# Nanobody variants against a Microgenomates group toxin

Target, a toxin from the Microgenomates group: MKPVRFSEEKNAWLKVNRGIDFEEISKSIKKGKIVKVINHPNKKRYPKQRMFLVNSRNYIFIVPFIEESEYIFLKTIYPSRKYTKQYLKVRRILK

Starting nanobody (numbered sequentially, not by an antibody scheme): EVQLLESGGGLVQPGGSLRLSCAASGFTISDSGMSWVRQAPGKGPEWVSAISAFFGTTDYADSVKGRFTISRDNSKNTLYLQMNSLRAEDTAVYYCAKNSGYDPSILDYRGQGTLVTVSS

The predicted pose of the binder on its target:
């Protein structure tokens, strides 16, 4: 598995300001909790970024990232009520 | 349009092996968590195995650990289930599912299924 990297300064900021950090997210990723990979909605401004949807604390966090040749760099962490409803509280769909 | 097509089921003796395939179209298989779910006649769906998006971390129900292996081939956009040491209780219709979690009652999408019958 390609190693996961992040800014230590951003990590500290996230812990203080959002109550979650890259260390917790990285643990969830290692436990197989990436639910989906999606394109960044603002491709003009962030053309190289994609986003992990990560299940942590029974909630979906959006984690923008850039894939480099030797590592995955995590940019930030947002909680998402929309994706939590869609992926963890979604109605059963059978075909 | 998302489509999932299961294949590889059939009649097999106890102790035998089968490999199930799930050809995916309409999305990139590595961008989504994928799972195998099975349903025995007259019973509710049972989660069997899952593989996570991107890194492909695998997980298994206790009833199949050590006997079944989930994998995917990203170049063929195909999910697999290698089933070894098959038992009568493995008899079921097997579905691949494009889903966000490991709960078989919460499914985004699944195919038509492939029947596995394990009988003497």
């Amino acid at each position: 598995m390609k190693p996961v990297r992040f800014s230590e300064e951003k990590n500290a900021w996230l812990k203080v300001n959002r109550g979650i950090d890259f260390e917790e997210i990285s643990k969830s990723i290692k436990k197989g909790k990436i639910v989906k990979v999606i394109n960044h909605p603002n491709k003009k401004r962030y053309p190289k970024q994609r986003m992990f949807l990560v299940n942590s604390r029974n909630y979906i966090f959006i984690v923008p990232f850039i894939e480099e040749s030797e590592y995955i760099f995590l940019k930030t962490i947002y909680p998402s009520r929309k994706y939590t409803k869609q992926y963890l509280k979604v109605r059963r769909i059978l075909k | 349009e998302v489509q999932l097509l299961e294949s590889g089921g059939g009649l097999v003796q106890p102790g035998g092996s089968l490999r199930l395939s799930c050809a995916a179209s309409g999305f990139t298989i590595s961008d989504s968590g994928m799972s195998w779910v099975r349903q025995a006649p007259g019973k509710g769906p049972e989660w069997v195995s899952a593989i996570s998006a991107f890194f492909g971390t695998t997980d298994y129900a206790d009833s199949v650990k050590g006997r079944f292996t989930i994998s995917r081939d990203n170049s063929k956009n195909t999910l697999y289930l290698q089933m070894n040491s098959l038992r009568a209780e493995d008899t079921a219709v097997y579905y691949c599912a494009k889903n966000s979690g490991y709960d078989p009652s919460i499914l985004d999408y699944r195919g038509q299924g492939t029947l596995v019958t394990v009988s003497s």

All structures and binding effects described here were predicted by computation rather than measured.

1. For this binder, F54→N + D108→T was predicted to hinder binding severely. In CDR2, F54 had nestled against target V37, F52, F65 and I72, a hydrophobic cluster that a small, polar asparagine would probably suit poorly. D108, in CDR3, had only grazed target V90 and I93. The candidate had no reliable bound pose, and the effects of its two mutations could not be separated.

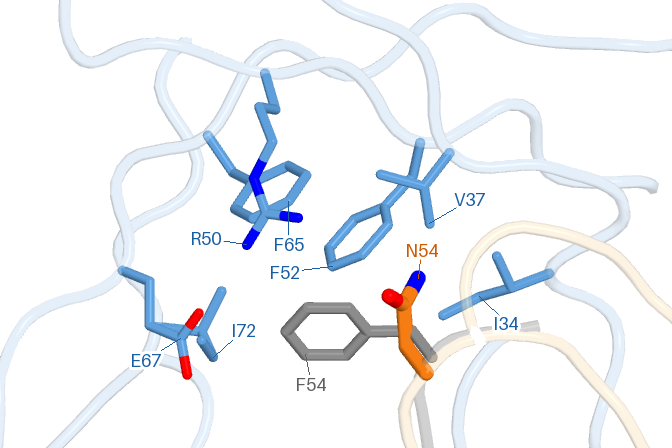
F54→N near target V37, F52, F65 and I72, with the old side chain gray, the new one orange and target residues blue. Throughout, dashed lines are the polar contacts of just the one model drawn; the text goes by what most predictions agree on, which may be fewer bonds.

2. Predicted affinity with D108→G was badly compromised, so the starting design remained the incumbent. The aspartate's faint contact with target V90 and I93 did not explain so large a loss. Glycine may have made the base of CDR3 too flexible.

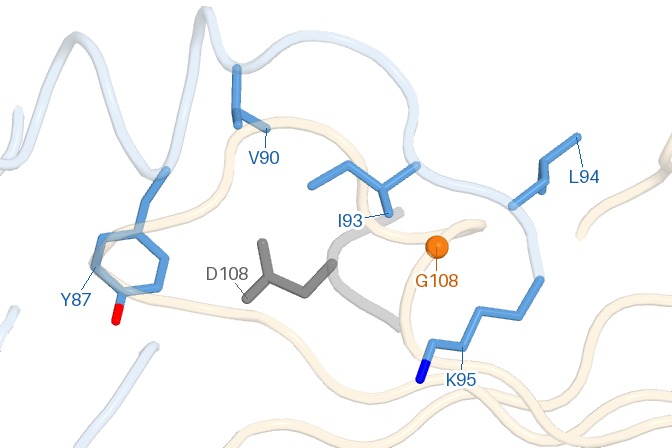
D108→G beside target V90, I93 and L94.

3. The binder was altered by S100→L + I106→L, and its modelled grip tightened. In CDR3, S100 had touched target V35 and hydrogen-bonded to the backbone of target Y87. Leucine gave up that bond but lay against both target K33 and V35, whose hydrocarbon portions plausibly suited it. Binder residue 106 shifted from target V90 to R91, while binder Y95 and Y109 gained contact with target L94. Neither mutation could be credited alone, and both were carried forward in the new incumbent.

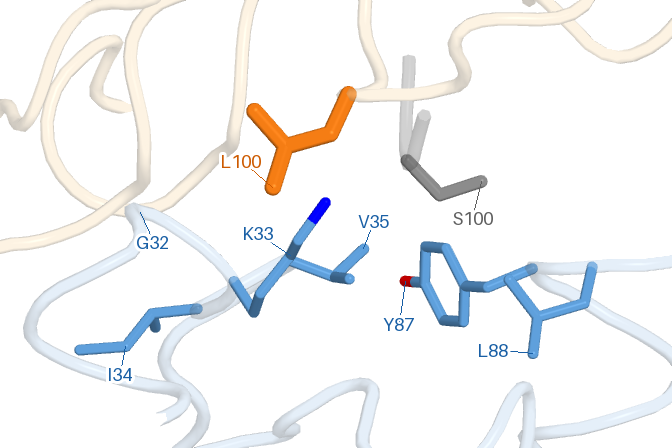
S100→L beside target K33, V35 and Y87.

4. In mutant N99→G + S105→T, predicted binding was roughly preserved, and the incumbent stayed. CDR3 residue 99 made no lasting target contact in either form. S105 had shared a backbone hydrogen bond with target R92, whereas threonine merely brushed target R91. Either both mutations mattered little or their effects cancelled.

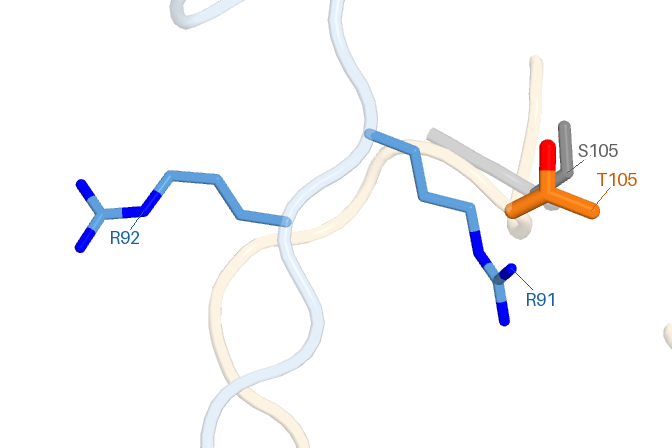
S105→T beside target R91 and R92.

5. F54→M + S105→G was predicted to hinder binding greatly, and yielded no dependable pose. Methionine was hydrophobic but lacked the flat ring that had met target V37, F52, F65, E67 and I72. Glycine could in principle have kept the backbone bond to target R92, though it may have slackened the loop. Either mutation could have been responsible.

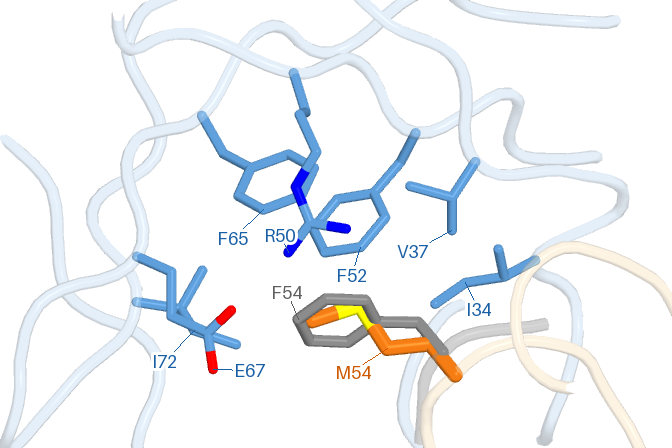
F54→M among target V37, F52, F65 and I72.

6. Computed affinity for G33→L + A53→D fell steeply. G33 in CDR1 and A53 in CDR2 had bonded backbone to backbone with target V35 and I34, respectively, and A53 had also fitted against target I34 and K36. Such close pairing probably left little room for a bulky leucine or a charged aspartate.

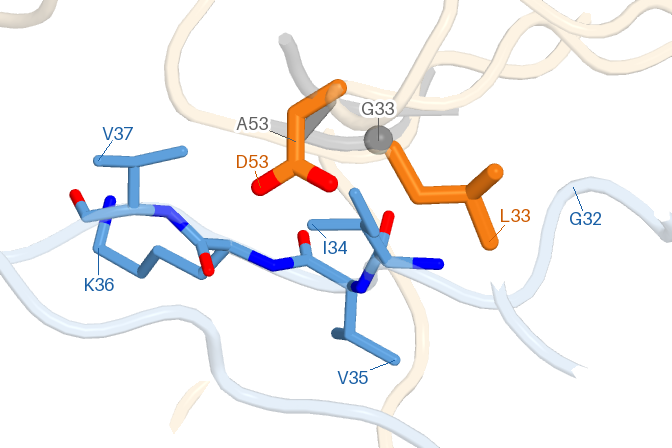
G33→L and A53→D along target I34, V35 and K36.

7. With F55→I + L107→I, the binder's expected grip loosened drastically. F55 in CDR2 had covered a hydrophobic patch of target M1, V4, I29, I34 and I72, while L107 in CDR3 had only skimmed target R92. Losing the broad ring seemed the likelier cause, but neither mutation was isolated and no trustworthy new contacts emerged.

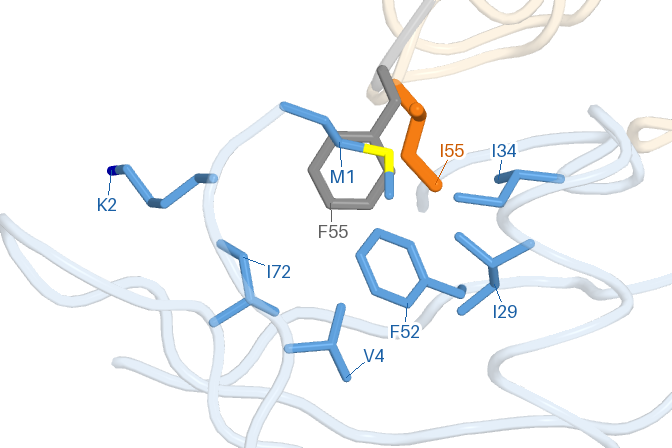
F55→I near target M1, V4, I29, I34 and I72.

8. Mutant A53→G showed greatly diminished binding in the prediction. It removed just the methyl group of a residue lodged against target I34 and K36. That small piece of packing, or alanine's stiffer backbone, probably steadied the hydrogen bond to target I34 and positioned the neighbouring CDR2 phenylalanines.

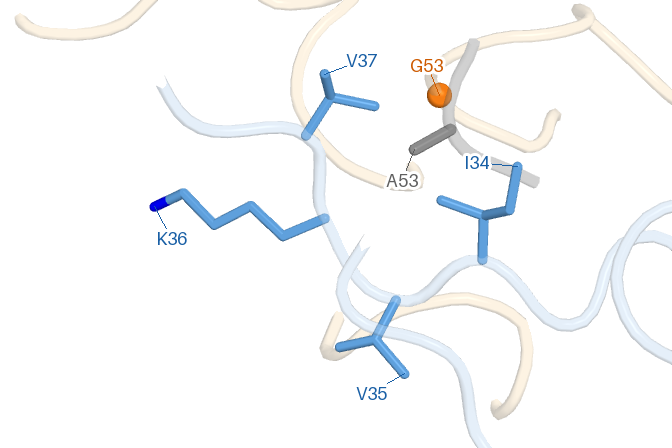
A53→G beside target I34 and K36.

9. For this binder, A53→G + S105→T was computed to be a major hindrance to binding. It changed residues whose backbones had bonded to target I34 and R92, and the candidate could not be placed with confidence. A53→G alone had already been very costly, so the threonine's share was unclear.

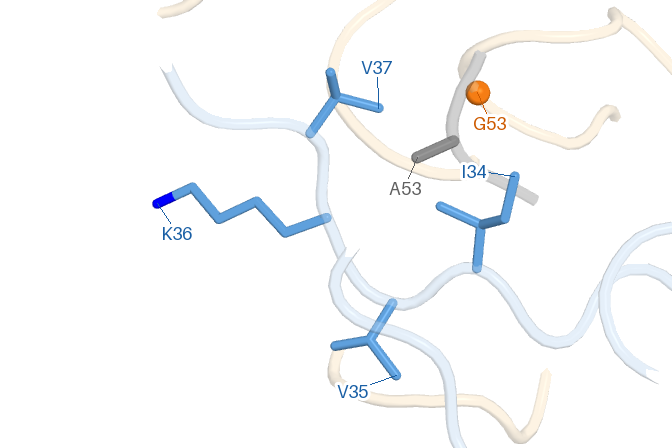
A53→G with target I34, V35, K36 and V37.

10. Predicted affinity for A53→L + L107→E was severely compromised. Leucine may have overfilled the space alanine had occupied against target I34 and K36. Glutamate put a negative charge at a position that had lightly touched target R92, but any attraction was evidently insufficient to secure a pose.

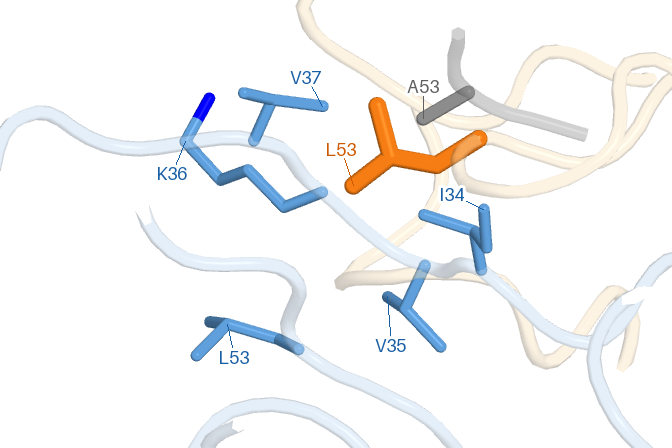
A53→L near target I34, K36 and L53.

11. The binder was altered by A53→G + L100→V, which greatly loosened its modelled grip. The shorter valine might have reached target K33 and V35 less well than leucine had. However, losing the alanine beside target I34 was enough by itself to account for the result.

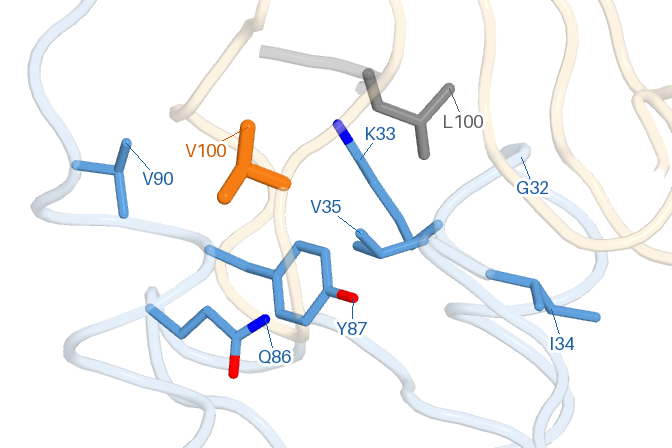
L100→V near target K33, V35 and Y87.

12. In mutant S52→V + F55→S, predicted binding was sharply diminished. S52 in CDR2 had sat against target G32, where a branched valine may have been crowded. Serine at binder position 55 offered little to cover the hydrophobic patch around target I29 and I34. With no credible pose, both explanations remained tentative.

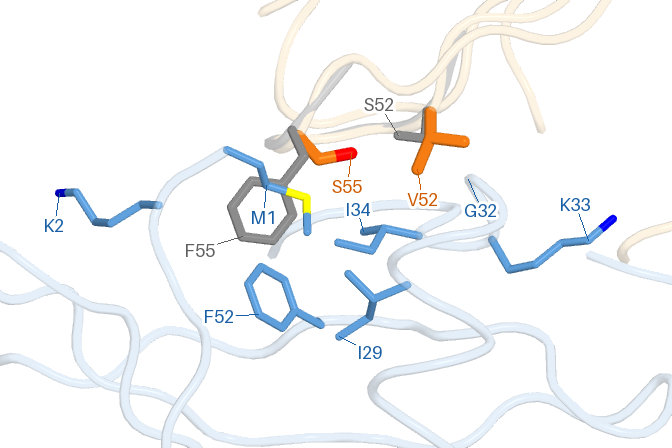
S52→V and F55→S near target M1, I29, G32 and I34.

13. Y102→W was predicted to hinder binding. This CDR3 tyrosine had scarcely reached target K33, whereas tryptophan spread over target G32, K33, V35 and L88 and made a backbone bond with target Y87. Meanwhile, binder G33 and A53 lost their backbone bonds to target V35 and I34, and binder Y95 left target L94. The larger ring apparently gained its local contacts by displacing more valuable ones.

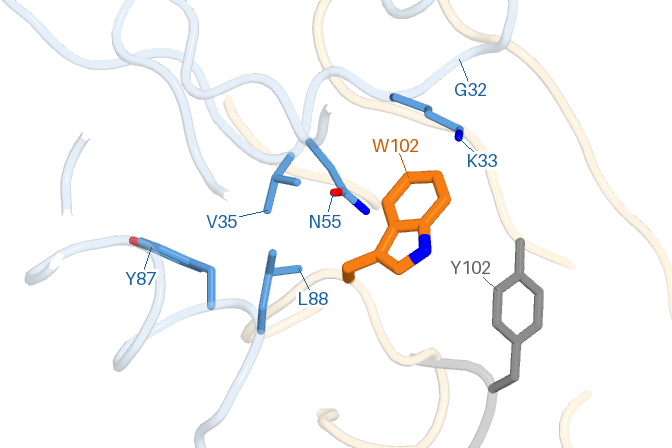
Y102→W among target G32, K33, V35, Y87 and L88.

14. Expected affinity for F55→V + L107→Y dropped far below the incumbent's. Valine was probably too short to span target M1, V4, I29, I34 and I72 as phenylalanine had. Tyrosine added bulk at a position only marginally in contact with target R92, and its contribution was unknown.

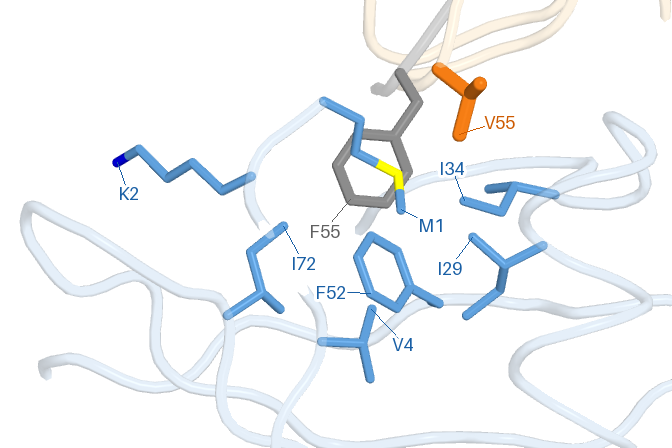
F55→V facing target M1, V4, I29 and I34.

15. After F54→V + L106→V, the binder's computed grip was far looser. Both side chains stayed hydrophobic but became shorter, one at the cluster around target F52 and F65, the other where leucine had leaned on target R91. Lost reach was a plausible cause at either site.

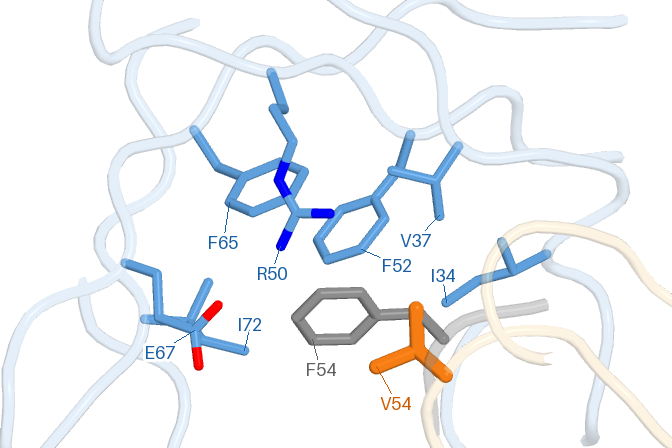
F54→V facing target V37, F52, F65 and I72.

16. Mutant D31→H + F54→L had much weaker predicted binding. D31 in CDR1 had rested on target V37 and shared a backbone bond with it, which histidine could in principle have retained. Leucine removed the aromatic ring facing target F52 and F65. This pair alone could not show which change mattered.

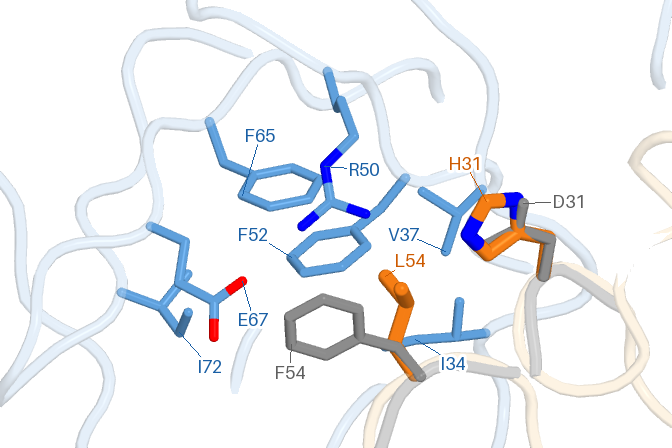
D31→H and F54→L near target V37, R50, F52 and F65.

17. For this binder, N99→G was predicted to help binding greatly, and the candidate became the incumbent. Residue 99 still had no persistent target contact, but binder D103 gained a salt bridge to target R91, binder L106 reached target L88, and framework Q39 met target L94. Glycine may have let CDR3 adopt a better-fitting backbone shape. Comparison with candidate 4 suggested that S105→T had cancelled this benefit there.

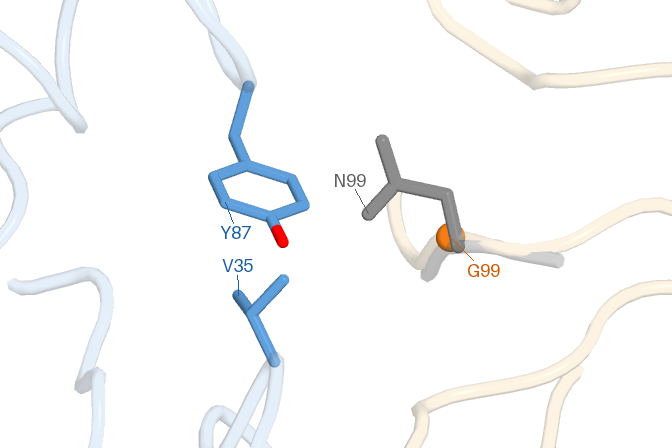
N99→G with target V35 and Y87.

18. Modelled affinity for F54→L was severely compromised, and no reliable pose remained. As a single mutation, it showed that even a large aliphatic side chain did not replace phenylalanine against target V37, F52, F65 and I72. The ring's shape and aromatic packing probably mattered beyond hydrophobicity alone.

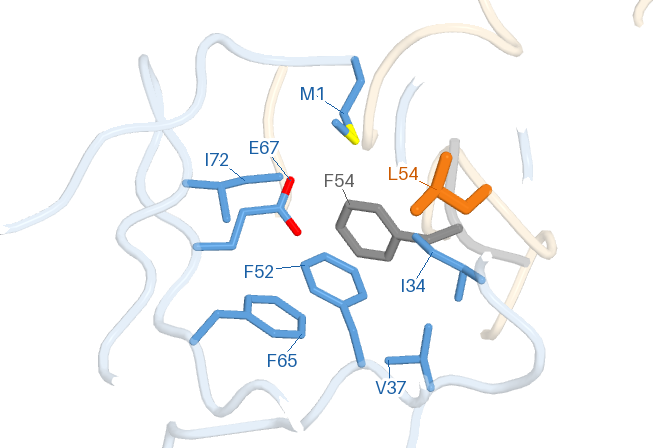
F54→L among target V37, F52, F65 and I72.

The best design overall was candidate 17, which carried N99→G + S100→L + I106→L and was predicted to bind far better than the start, with a confidently modelled interface: EVQLLESGGGLVQPGGSLRLSCAASGFTISDSGMSWVRQAPGKGPEWVSAISAFFGTTDYADSVKGRFTISRDNSKNTLYLQMNSLRAEDTAVYYCAKGLGYDPSLLDYRGQGTLVTVSS

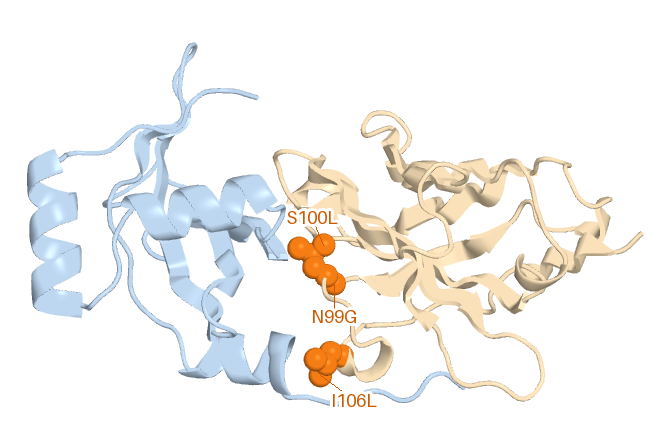
The final complex, with the target pale blue, the binder pale orange and the residues changed by N99→G + S100→L + I106→L as orange spheres.

The predictions favored a binder anchored by two CDR2 phenylalanines: F54 against target V37, F52, F65 and I72, and F55 against target M1, V4, I29, I34 and I72. The evidence was firmer for F54, since F55 was only changed alongside other residues. They also favored close backbone pairing of binder D31, G33 and A53 with target V37, V35 and I34, keeping glycine at 33 and specifically alanine at 53.

In CDR3, the preferred combination was a flexible glycine at 99, leucines for packing at 100 and 106, serine at 105 and aspartate at 108. This arrangement placed binder D103 and S105 in polar contact with target R91, while binder Q39, P45, Y95 and Y109 gathered around target L94. The changes to avoid, according to the predictions, were nonaromatic replacements for the two phenylalanines, glycine at 53 or 108, threonine at 105, and added bulk such as tryptophan at 102 that came at the expense of the backbone pairing.